# Designing an antibody Fv against the MmcQ family protein of Kingella kingae

Target sequence: MAGTTHRPTIWCIARIFVDKIPTYAVYRHSSNRKWFAIVMQIAGTQIGLDDVDNLAVVNVKLLPEWITQLSGQHGFAPAYHMNKKHWLSVRLDNTLPSSQIVDLLKTGFEQTR

Starting Fv (heavy chain H: and light chain L:, each numbered sequentially): VH: QVQLQESGPGLVKPSETLSLTCTVSGFSIGINNWHWVRQAPGKGLEWLGVITYNGKTTYNTPFTSRLTISVDTSKNQFSLKLSSVTAADTAVYYCARGSIFQFSHWGQGTLVTVSS VL: EIVLTQSPDFQSVTPKEKVTITCRASQSVGNAVHWYQQKPDQSPKLLIKHASTLLSGIPSRFSGSGSGTDFTLTINSLEAEDAATYYCQQYLTLRLTFGQGTKLEIK

Here is the predicted structure of the unmutated complex.
Amino acid sequence: MAGTTHRPTIWCIARIFVDKIPTYAVYRHSSNRKWFAIVMQIAGTQIGLDDVDNLAVVNVKLLPEWITQLSGQHGFAPAYHMNKKHWLSVRLDNTLPSSQIVDLLKTGFEQTR
Amino acid sequence: QVQLQESGPGLVKPSETLSLTCTVSGFSIGINNWHWVRQAPGKGLEWLGVITYNGKTTYNTPFTSRLTISVDTSKNQFSLKLSSVTAADTAVYYCARGSIFQFSHWGQGTLVTVSS
Amino acid sequence: EIVLTQSPDFQSVTPKEKVTITCRASQSVGNAVHWYQQKPDQSPKLLIKHASTLLSGIPSRFSGSGSGTDFTLTINSLEAEDAATYYCQQYLTLRLTFGQGTKLEIK
Repeated sequence: MAGTTHRPTIWCIARIFVDKIPTYAVYRHSSNRKWFAIVMQIAGTQIGLDDVDNLAVVNVKLLPEWITQLSGQHGFAPAYHMNKKHWLSVRLDNTLPSSQIVDLLKTGFEQTR
Repeated sequence: QVQLQESGPGLVKPSETLSLTCTVSGFSIGINNWHWVRQAPGKGLEWLGVITYNGKTTYNTPFTSRLTISVDTSKNQFSLKLSSVTAADTAVYYCARGSIFQFSHWGQGTLVTVSS
Repeated sequence: EIVLTQSPDFQSVTPKEKVTITCRASQSVGNAVHWYQQKPDQSPKLLIKHASTLLSGIPSRFSGSGSGTDFTLTINSLEAEDAATYYCQQYLTLRLTFGQGTKLEIK
């Protein structure tokens, strides 16, 4: 597993929008070590994109009511390889502005302390 | 440019249903979340609820028994119905576009008065 | 329900003064707070997102700070056009709530 980090702050994950997006990285809360975000590469077909070979996503842990509300909206997909009730996949292909993705990550971080 | 415009009767009798429509132009309602917010005269903002284009709704707790929000994607519109109104429901009603947790665009608001 | 309580309800201020408006949440909301400005007879306008991020086109005299339960909107050198009612809004939970508002008047 490449790029695992034990630095749980949102500052660490926000670097993916400045630096190169890691192939795989897990982001954890410092207080309890629980995962709140996971960056990975997936085949586009795994989220219904037939013309995309490889796509970076971030899986974000959120309250279920947020996942229900955001599901089906452009830039989101059902969580890849994570519990779909508590996780949502967010495309890192500029479908959403990076600032909105950072705001979502900050929100999920606070929801899942 | 995204624009939202509320329409509907400005006067509603007590016990009847308040009905408003928000027409969205310059943007498809097939994206984002669509909200209703109201403001009683001289009072603060009160969030009523949200709908996505696919019909998923969440209502503020005091309104769950009286409020229905609906969407008509063919007309690029979403609507509010509030049943059994009283004078306490007199307010300016705003529709708003929610782009991930923020109200980026608001209608100009429409006053609805509940009076005999 | 997350209740937001603003302080003060009203403030009469002189141009060029520094103005501070506070917002206190009934439970921690992290940084999930927005600030809106509403001028008389207008719709609300988003000023600051995520506690401290100023939106494009908003004058730099506006700033936001705080996290957890205590948030502050600051206008560093007030201008006459800043006379308005200011609202904080939390978005940690889907059932969104607003503060009761702070009205600023110019002397």

Every structure here is a model, and every binding outcome is computed rather than measured.

## The loops facing the target's last helix

Problem: In the starting design, our first reference, H:Asn32 grazes target Gln73 and H:Ser99 hydrogen-bonds to Gln100. L:Leu92 rests against target Glu110 and Gln111, with backbone hydrogen bonds to Trp66 and Gln111. What does H:N32M/H:S99L/L:L92H do?

Solution: Computed binding goes down sharply. The mutant cannot be placed reliably, so its contacts are unknown. Losing the serine hydroxyl or the leucine's fit may contribute.

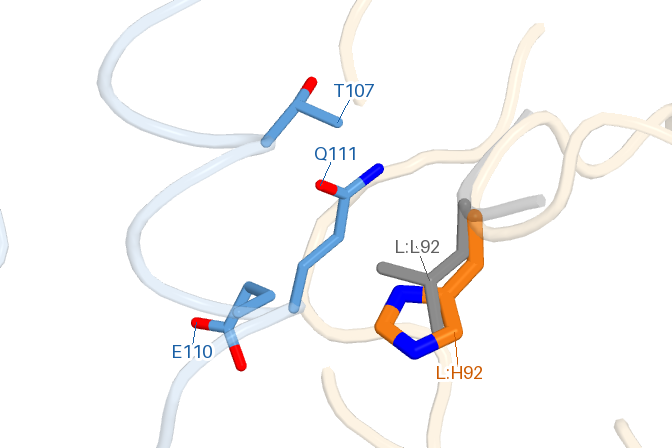
L:L92H is overlaid on the reference pose near target Thr107, Glu110 and Gln111, with the old side chain gray, the new orange and target residues blue. Dashes in these pictures mark polar contacts in a single prediction; the description keeps to bonds found in a majority of the models.

Problem: H:Ile100 lies against target Gln100, while L:Val29 and L:Asn31 skim Glu110. How does H:I100R/L:V29T/L:N31D fare?

Solution: It scores far below the reference, with no dependable binding geometry. Arginine may be too bulky, or aspartate may repel target Glu110, but neither is tested alone.

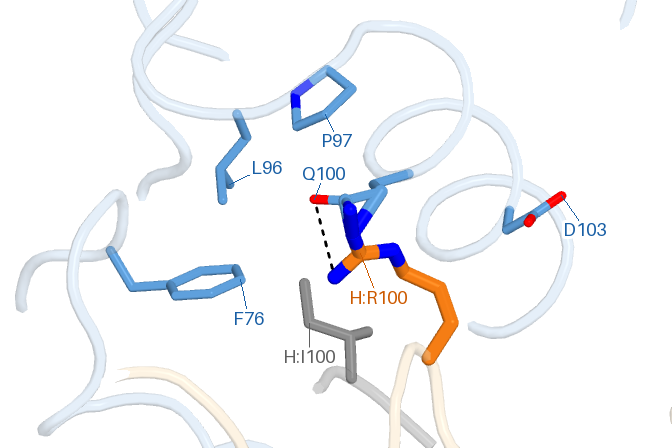
H:I100R is shown among target Phe76, Leu96, Pro97, Gln100 and Asp103.

Problem: H:S99G/L:N31E/L:L92V replaces the serine bonded to target Gln100, the asparagine near Glu110 and the leucine against Glu110 and Gln111. What follows?

Solution: Predicted binding is greatly reduced, and the mutant's placement is uncertain. A looser loop, charge repulsion and a shorter side chain are all possible causes.

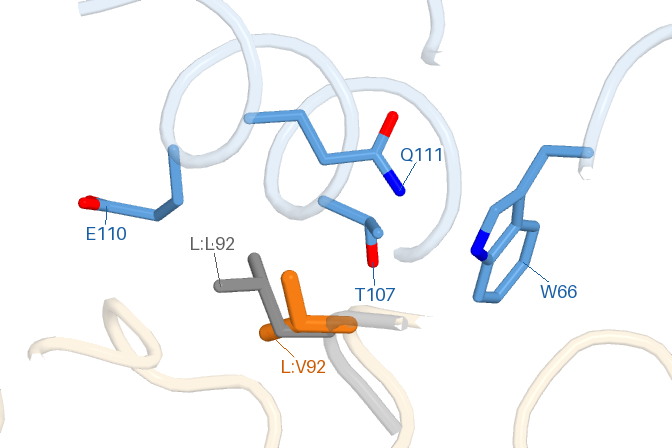
L:L92V is overlaid on the reference pose beside target Trp66, Thr107, Glu110 and Gln111.

Problem: H:Asn32 makes only slight contact with target Gln73. What happens with H:N32D?

Solution: Computed binding goes up, and this mutant becomes the reference. Aspartate only brushes target Gln73 and Gln100, while H:Ile100 trades Gln100 for Trp66 and H:Asn33 loses its bond to Gln69. Repacking may help, but the aspartate's own contacts do not explain the gain.

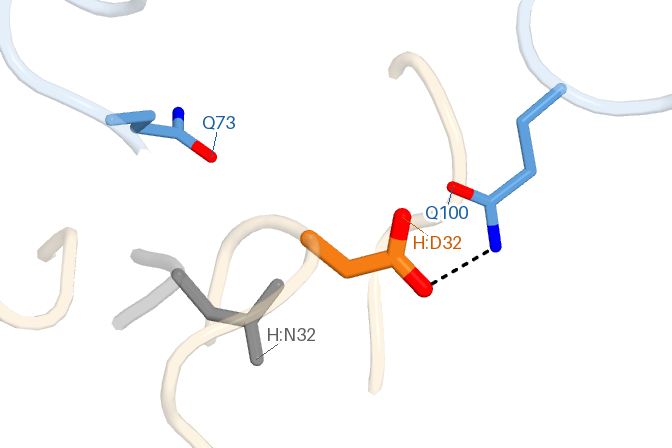
H:N32D is shown with target Gln73 and Gln100.

## Around target Trp66, Gln69 and Thr107

Problem: L:Tyr91 leans on target Thr107. What is the effect of L:Y91Q?

Solution: The mutant is predicted to bind more weakly. Glutamine hydrogen-bonds to target Thr107, and H:Phe101 gains contact with Leu104 and Thr107. In these surroundings, that apparently does not repay the loss of the ring.

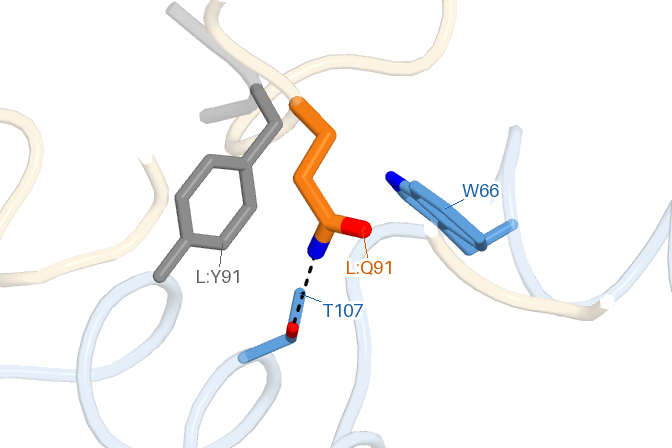
L:Y91Q appears beside target Trp66 and Thr107.

Problem: H:Gly98 has no lasting contact with the target. How does H:G98Q compare?

Solution: The modelled interface deteriorates. The glutamine hydrogen-bonds to target Gln69, but the binder shifts, and H:Val50, H:Lys56 and H:Thr58 lose interactions with that residue. One new bond seems to displace an established network.

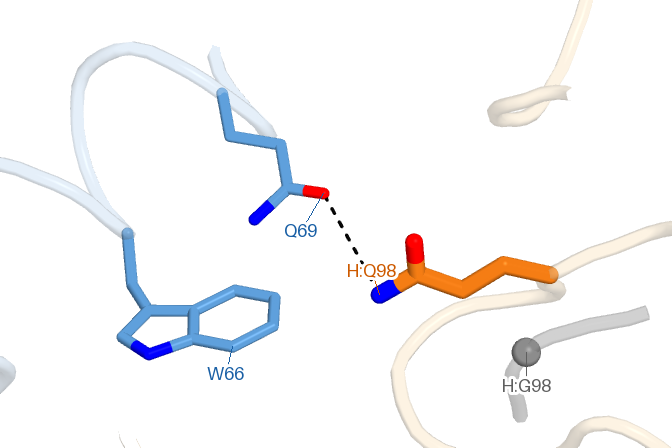
H:G98Q is drawn with target Trp66 and Gln69.

Problem: L:Leu94 sits against target Glu65 and Gln69, its backbone bonded to Glu65. What does L:L94N change?

Solution: Predicted binding is reduced. Asparagine bonds to the backbone of target Glu65 and touches Glu65 and Trp66, but no longer covers Gln69. Leucine's nonpolar surface probably fits this patch better.

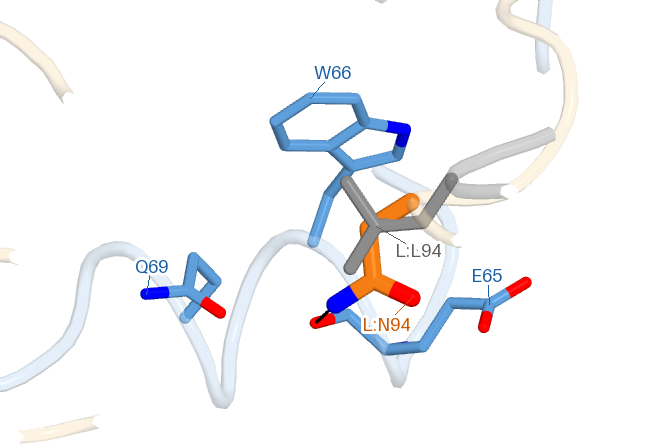
L:L94N is shown near target Glu65, Trp66 and Gln69.

Problem: H:Ile31 has no steady partner, H:Phe101 contacts target Trp66 and Gln69, and L:Tyr91 meets Thr107. Where does H:I31V/H:F101P/L:Y91L land?

Solution: It scores below the reference. Proline contacts target Trp66 and Asp103, while valine only grazes Gln73 and His74, and leucine scarcely reaches Trp66 and Thr107. Removing both aromatic rings may leave the centre underfilled.

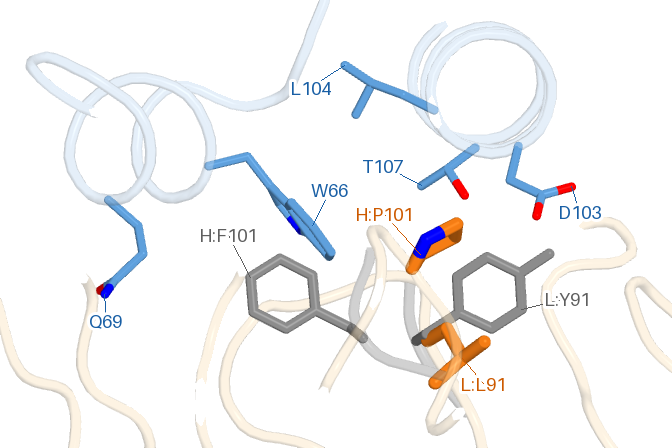
H:F101P/L:Y91L is drawn with target Trp66, Gln69, Asp103, Leu104 and Thr107.

Problem: H:Phe101 lies on target Trp66 and Gln69, L:Leu92 on Gln111, and L:Thr93 lightly on Glu65 and Trp66. What comes of H:F101T/L:L92V/L:T93N?

Solution: Computed binding goes down steeply, and no reliable complex emerges. Lost hydrophobic bulk is a plausible cause, though no single mutation can be blamed.

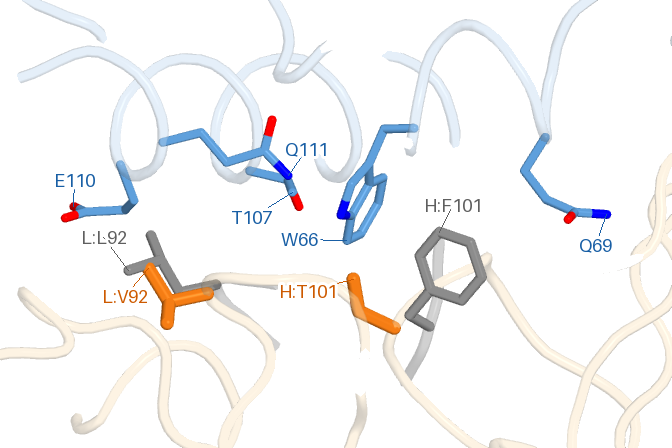
H:F101T/L:L92V is overlaid on the reference pose near target Trp66, Gln69, Glu110 and Gln111.

Problem: H:Ile100 touches target Trp66 and Leu104, L:Ala32 makes no consistent contact, and L:Tyr91 meets Thr107. What does H:I100V/L:A32V/L:Y91Q do?

Solution: The modelled interface improves, and all three mutations enter the reference. H:Val100 contacts target Trp66 and Leu70, L:Val32 reaches Thr107 and Glu110, and L:Gln91 lies against Trp66. H:Phe101 adds target Asp103, Leu104 and Thr107. Since L:Y91Q alone is unfavorable, one or both valines probably offset it or reshape its surroundings.

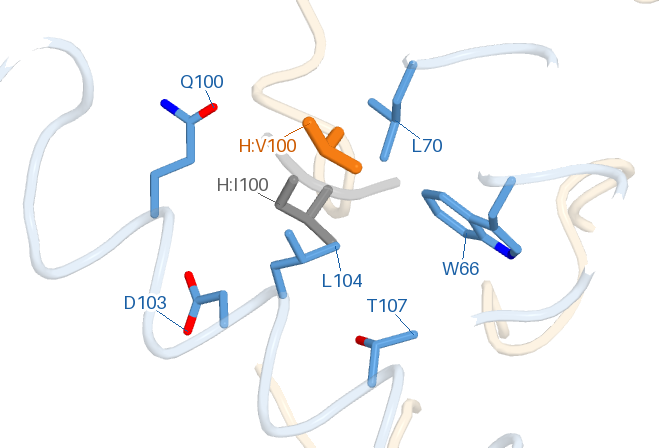
H:I100V is shown among target Trp66, Leu70, Gln100, Asp103 and Leu104.

## The flanks near target Gln73 and Glu110

Problem: H:Thr52 rests on target Gln73, H:Gly98 has no stable partner, and L:Thr93 skims Glu65 and Trp66. How does H:T52L/H:G98Q/L:T93S fare?

Solution: It is predicted to bind far more weakly. Leucine meets target Thr68 and Gln69, glutamine bonds to Gln69, and serine makes no lasting contact. As with H:G98Q alone, the binder shifts and H:Lys56 and H:Thr58 lose their bonds to target Gln69, suggesting that this network matters.

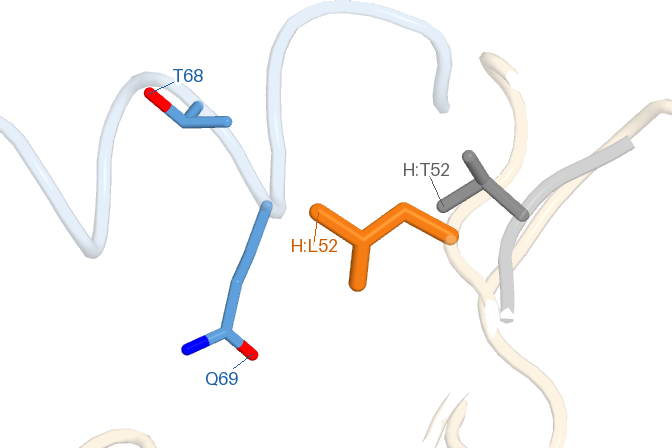
H:T52L appears with target Thr68 and Gln69, the old binder overlaid on the new pose.

Problem: L:Gly30 just brushes target Glu110. What is the effect of L:G30Y?

Solution: Predicted binding is strongly reduced. Tyrosine lies against target Glu110 and Arg113, while L:Val32 loses Thr107. The loop may need glycine's backbone freedom, but the contacts alone do not explain so large a drop.

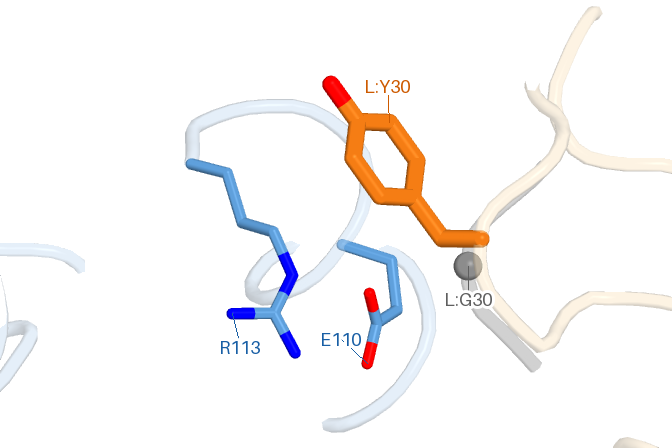
L:G30Y is drawn beside target Glu110 and Arg113.

Problem: H:Asp32 grazes target Gln73 and Gln100, H:Asn33 hydrogen-bonds to Gln73, and L:Asn31 contacts Glu110. What follows from H:D32Y/H:N33E/L:N31S?

Solution: This mutant is predicted to bind more tightly and becomes the reference. H:Tyr32 covers target Gln100 and bonds through its backbone to Gln73. Glutamate has no steady partner, and serine only skims target Glu110. H:Ile31 now reaches target Leu96 and Pro97, and H:Thr52 bonds to Gln69, though H:Tyr53 and H:Phe101 lose some contacts. The gain may reflect resettled heavy-chain loops.

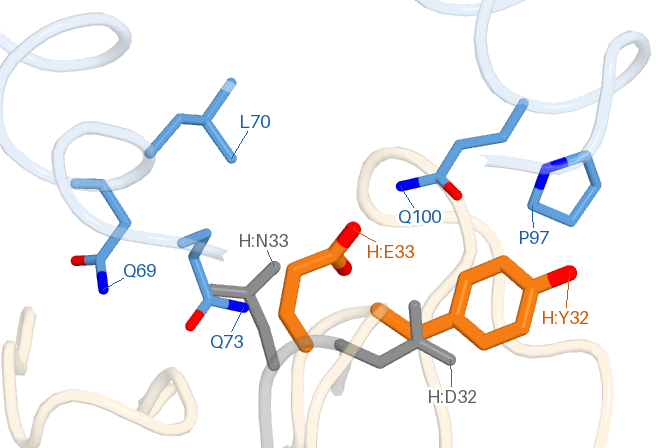
H:D32Y/H:N33E is shown with target Gln69, Leu70, Gln73, Pro97 and Gln100.

Problem: H:Tyr32 lies over target Gln100, its backbone bonded to Gln73. What does H:Y32N do?

Solution: Predicted binding is essentially unchanged, and the reference keeps tyrosine. Asparagine retains the backbone bond and hydrogen-bonds to target Gln100. H:Ile31 loses target Leu96 and Pro97 while light-chain packing increases, so the ring appears dispensable.

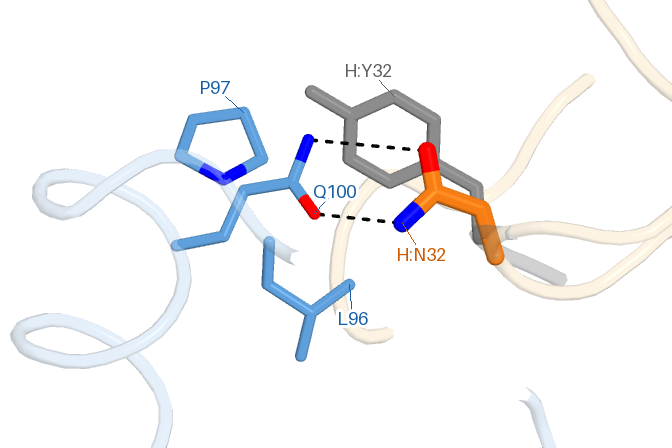
H:Y32N appears near target Leu96, Pro97 and Gln100.

Problem: H:Ile31 contacts target Leu96 and Pro97, H:Tyr32 engages Gln73 and Gln100, and L:Gly30 brushes Glu110. How does H:I31G/H:Y32G/L:G30Y compare?

Solution: It scores far below the reference. The glycines give up the side-chain packing, although the backbone bond to target Gln73 survives. L:Tyr30 again meets target Glu110 and Arg113. Because L:G30Y is very costly alone, the glycines' share is unclear.

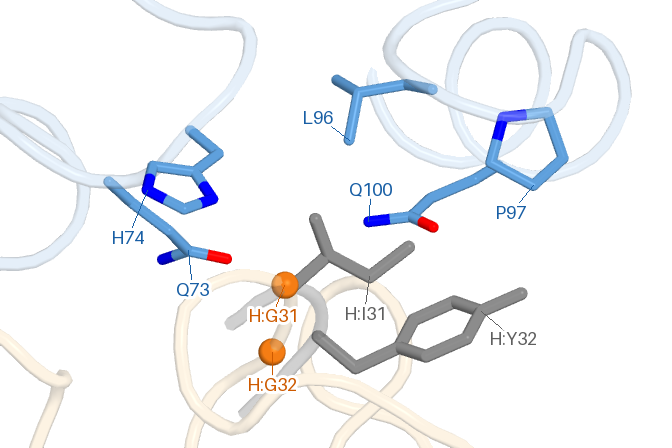
H:I31G/H:Y32G is drawn with target Gln73, His74, Leu96, Pro97 and Gln100.

## The whole interface

The best design carries H:N32Y/H:N33E/H:I100V/L:N31S/L:A32V/L:Y91Q. It is predicted to bind far more tightly than the start, with a confidently modelled interface.

Final sequence: VH: QVQLQESGPGLVKPSETLSLTCTVSGFSIGIYEWHWVRQAPGKGLEWLGVITYNGKTTYNTPFTSRLTISVDTSKNQFSLKLSSVTAADTAVYYCARGSVFQFSHWGQGTLVTVSS VL: EIVLTQSPDFQSVTPKEKVTITCRASQSVGSVVHWYQQKPDQSPKLLIKHASTLLSGIPSRFSGSGSGTDFTLTINSLEAEDAATYYCQQQLTLRLTFGQGTKLEIK

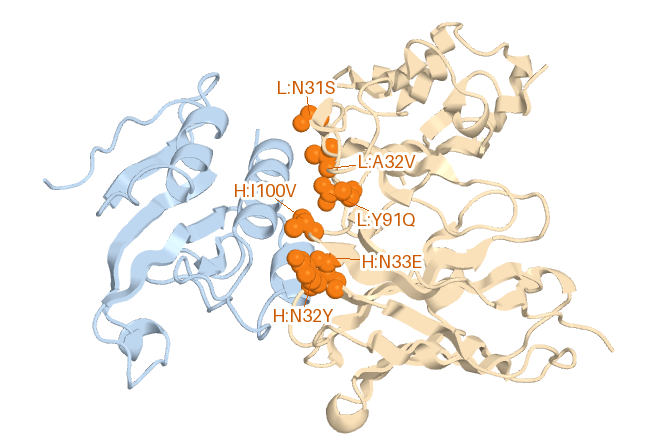
The final complex shows the target in pale blue, the binder in pale orange and the mutated side chains as orange spheres.

The predictions favor a hydrophobic centre around target Trp66: compact H:Val100, aromatic H:Phe101 and aliphatic L:Leu94. Beside it, they favor preserving the hydrogen bonds from H:Thr52, H:Thr58 and the H:Lys56 backbone to target Gln69. Basic L:Lys49 and L:Arg95 form modelled salt bridges with target Asp103 and Glu65, though neither is tested by mutation.

Along target Thr107, Glu110 and Gln111, the favored arrangement has nonpolar L:Val32 and L:Leu92, with polar L:Gln91 supported only alongside both new valines. On the other flank, hydrophobic H:Ile31 meets target Leu96 and Pro97, while H:Tyr32 or H:Asn32 can supply the backbone bond to Gln73.

The predictions disfavor replacing H:Gly98 with glutamine, L:Gly30 with tyrosine or L:Leu94 with asparagine, even though each makes new contacts. Mutants that change H:Ser99, H:Phe101 or L:Leu92, or put an acid at light-chain position 31, also score lower, but those changes appear only in combinations.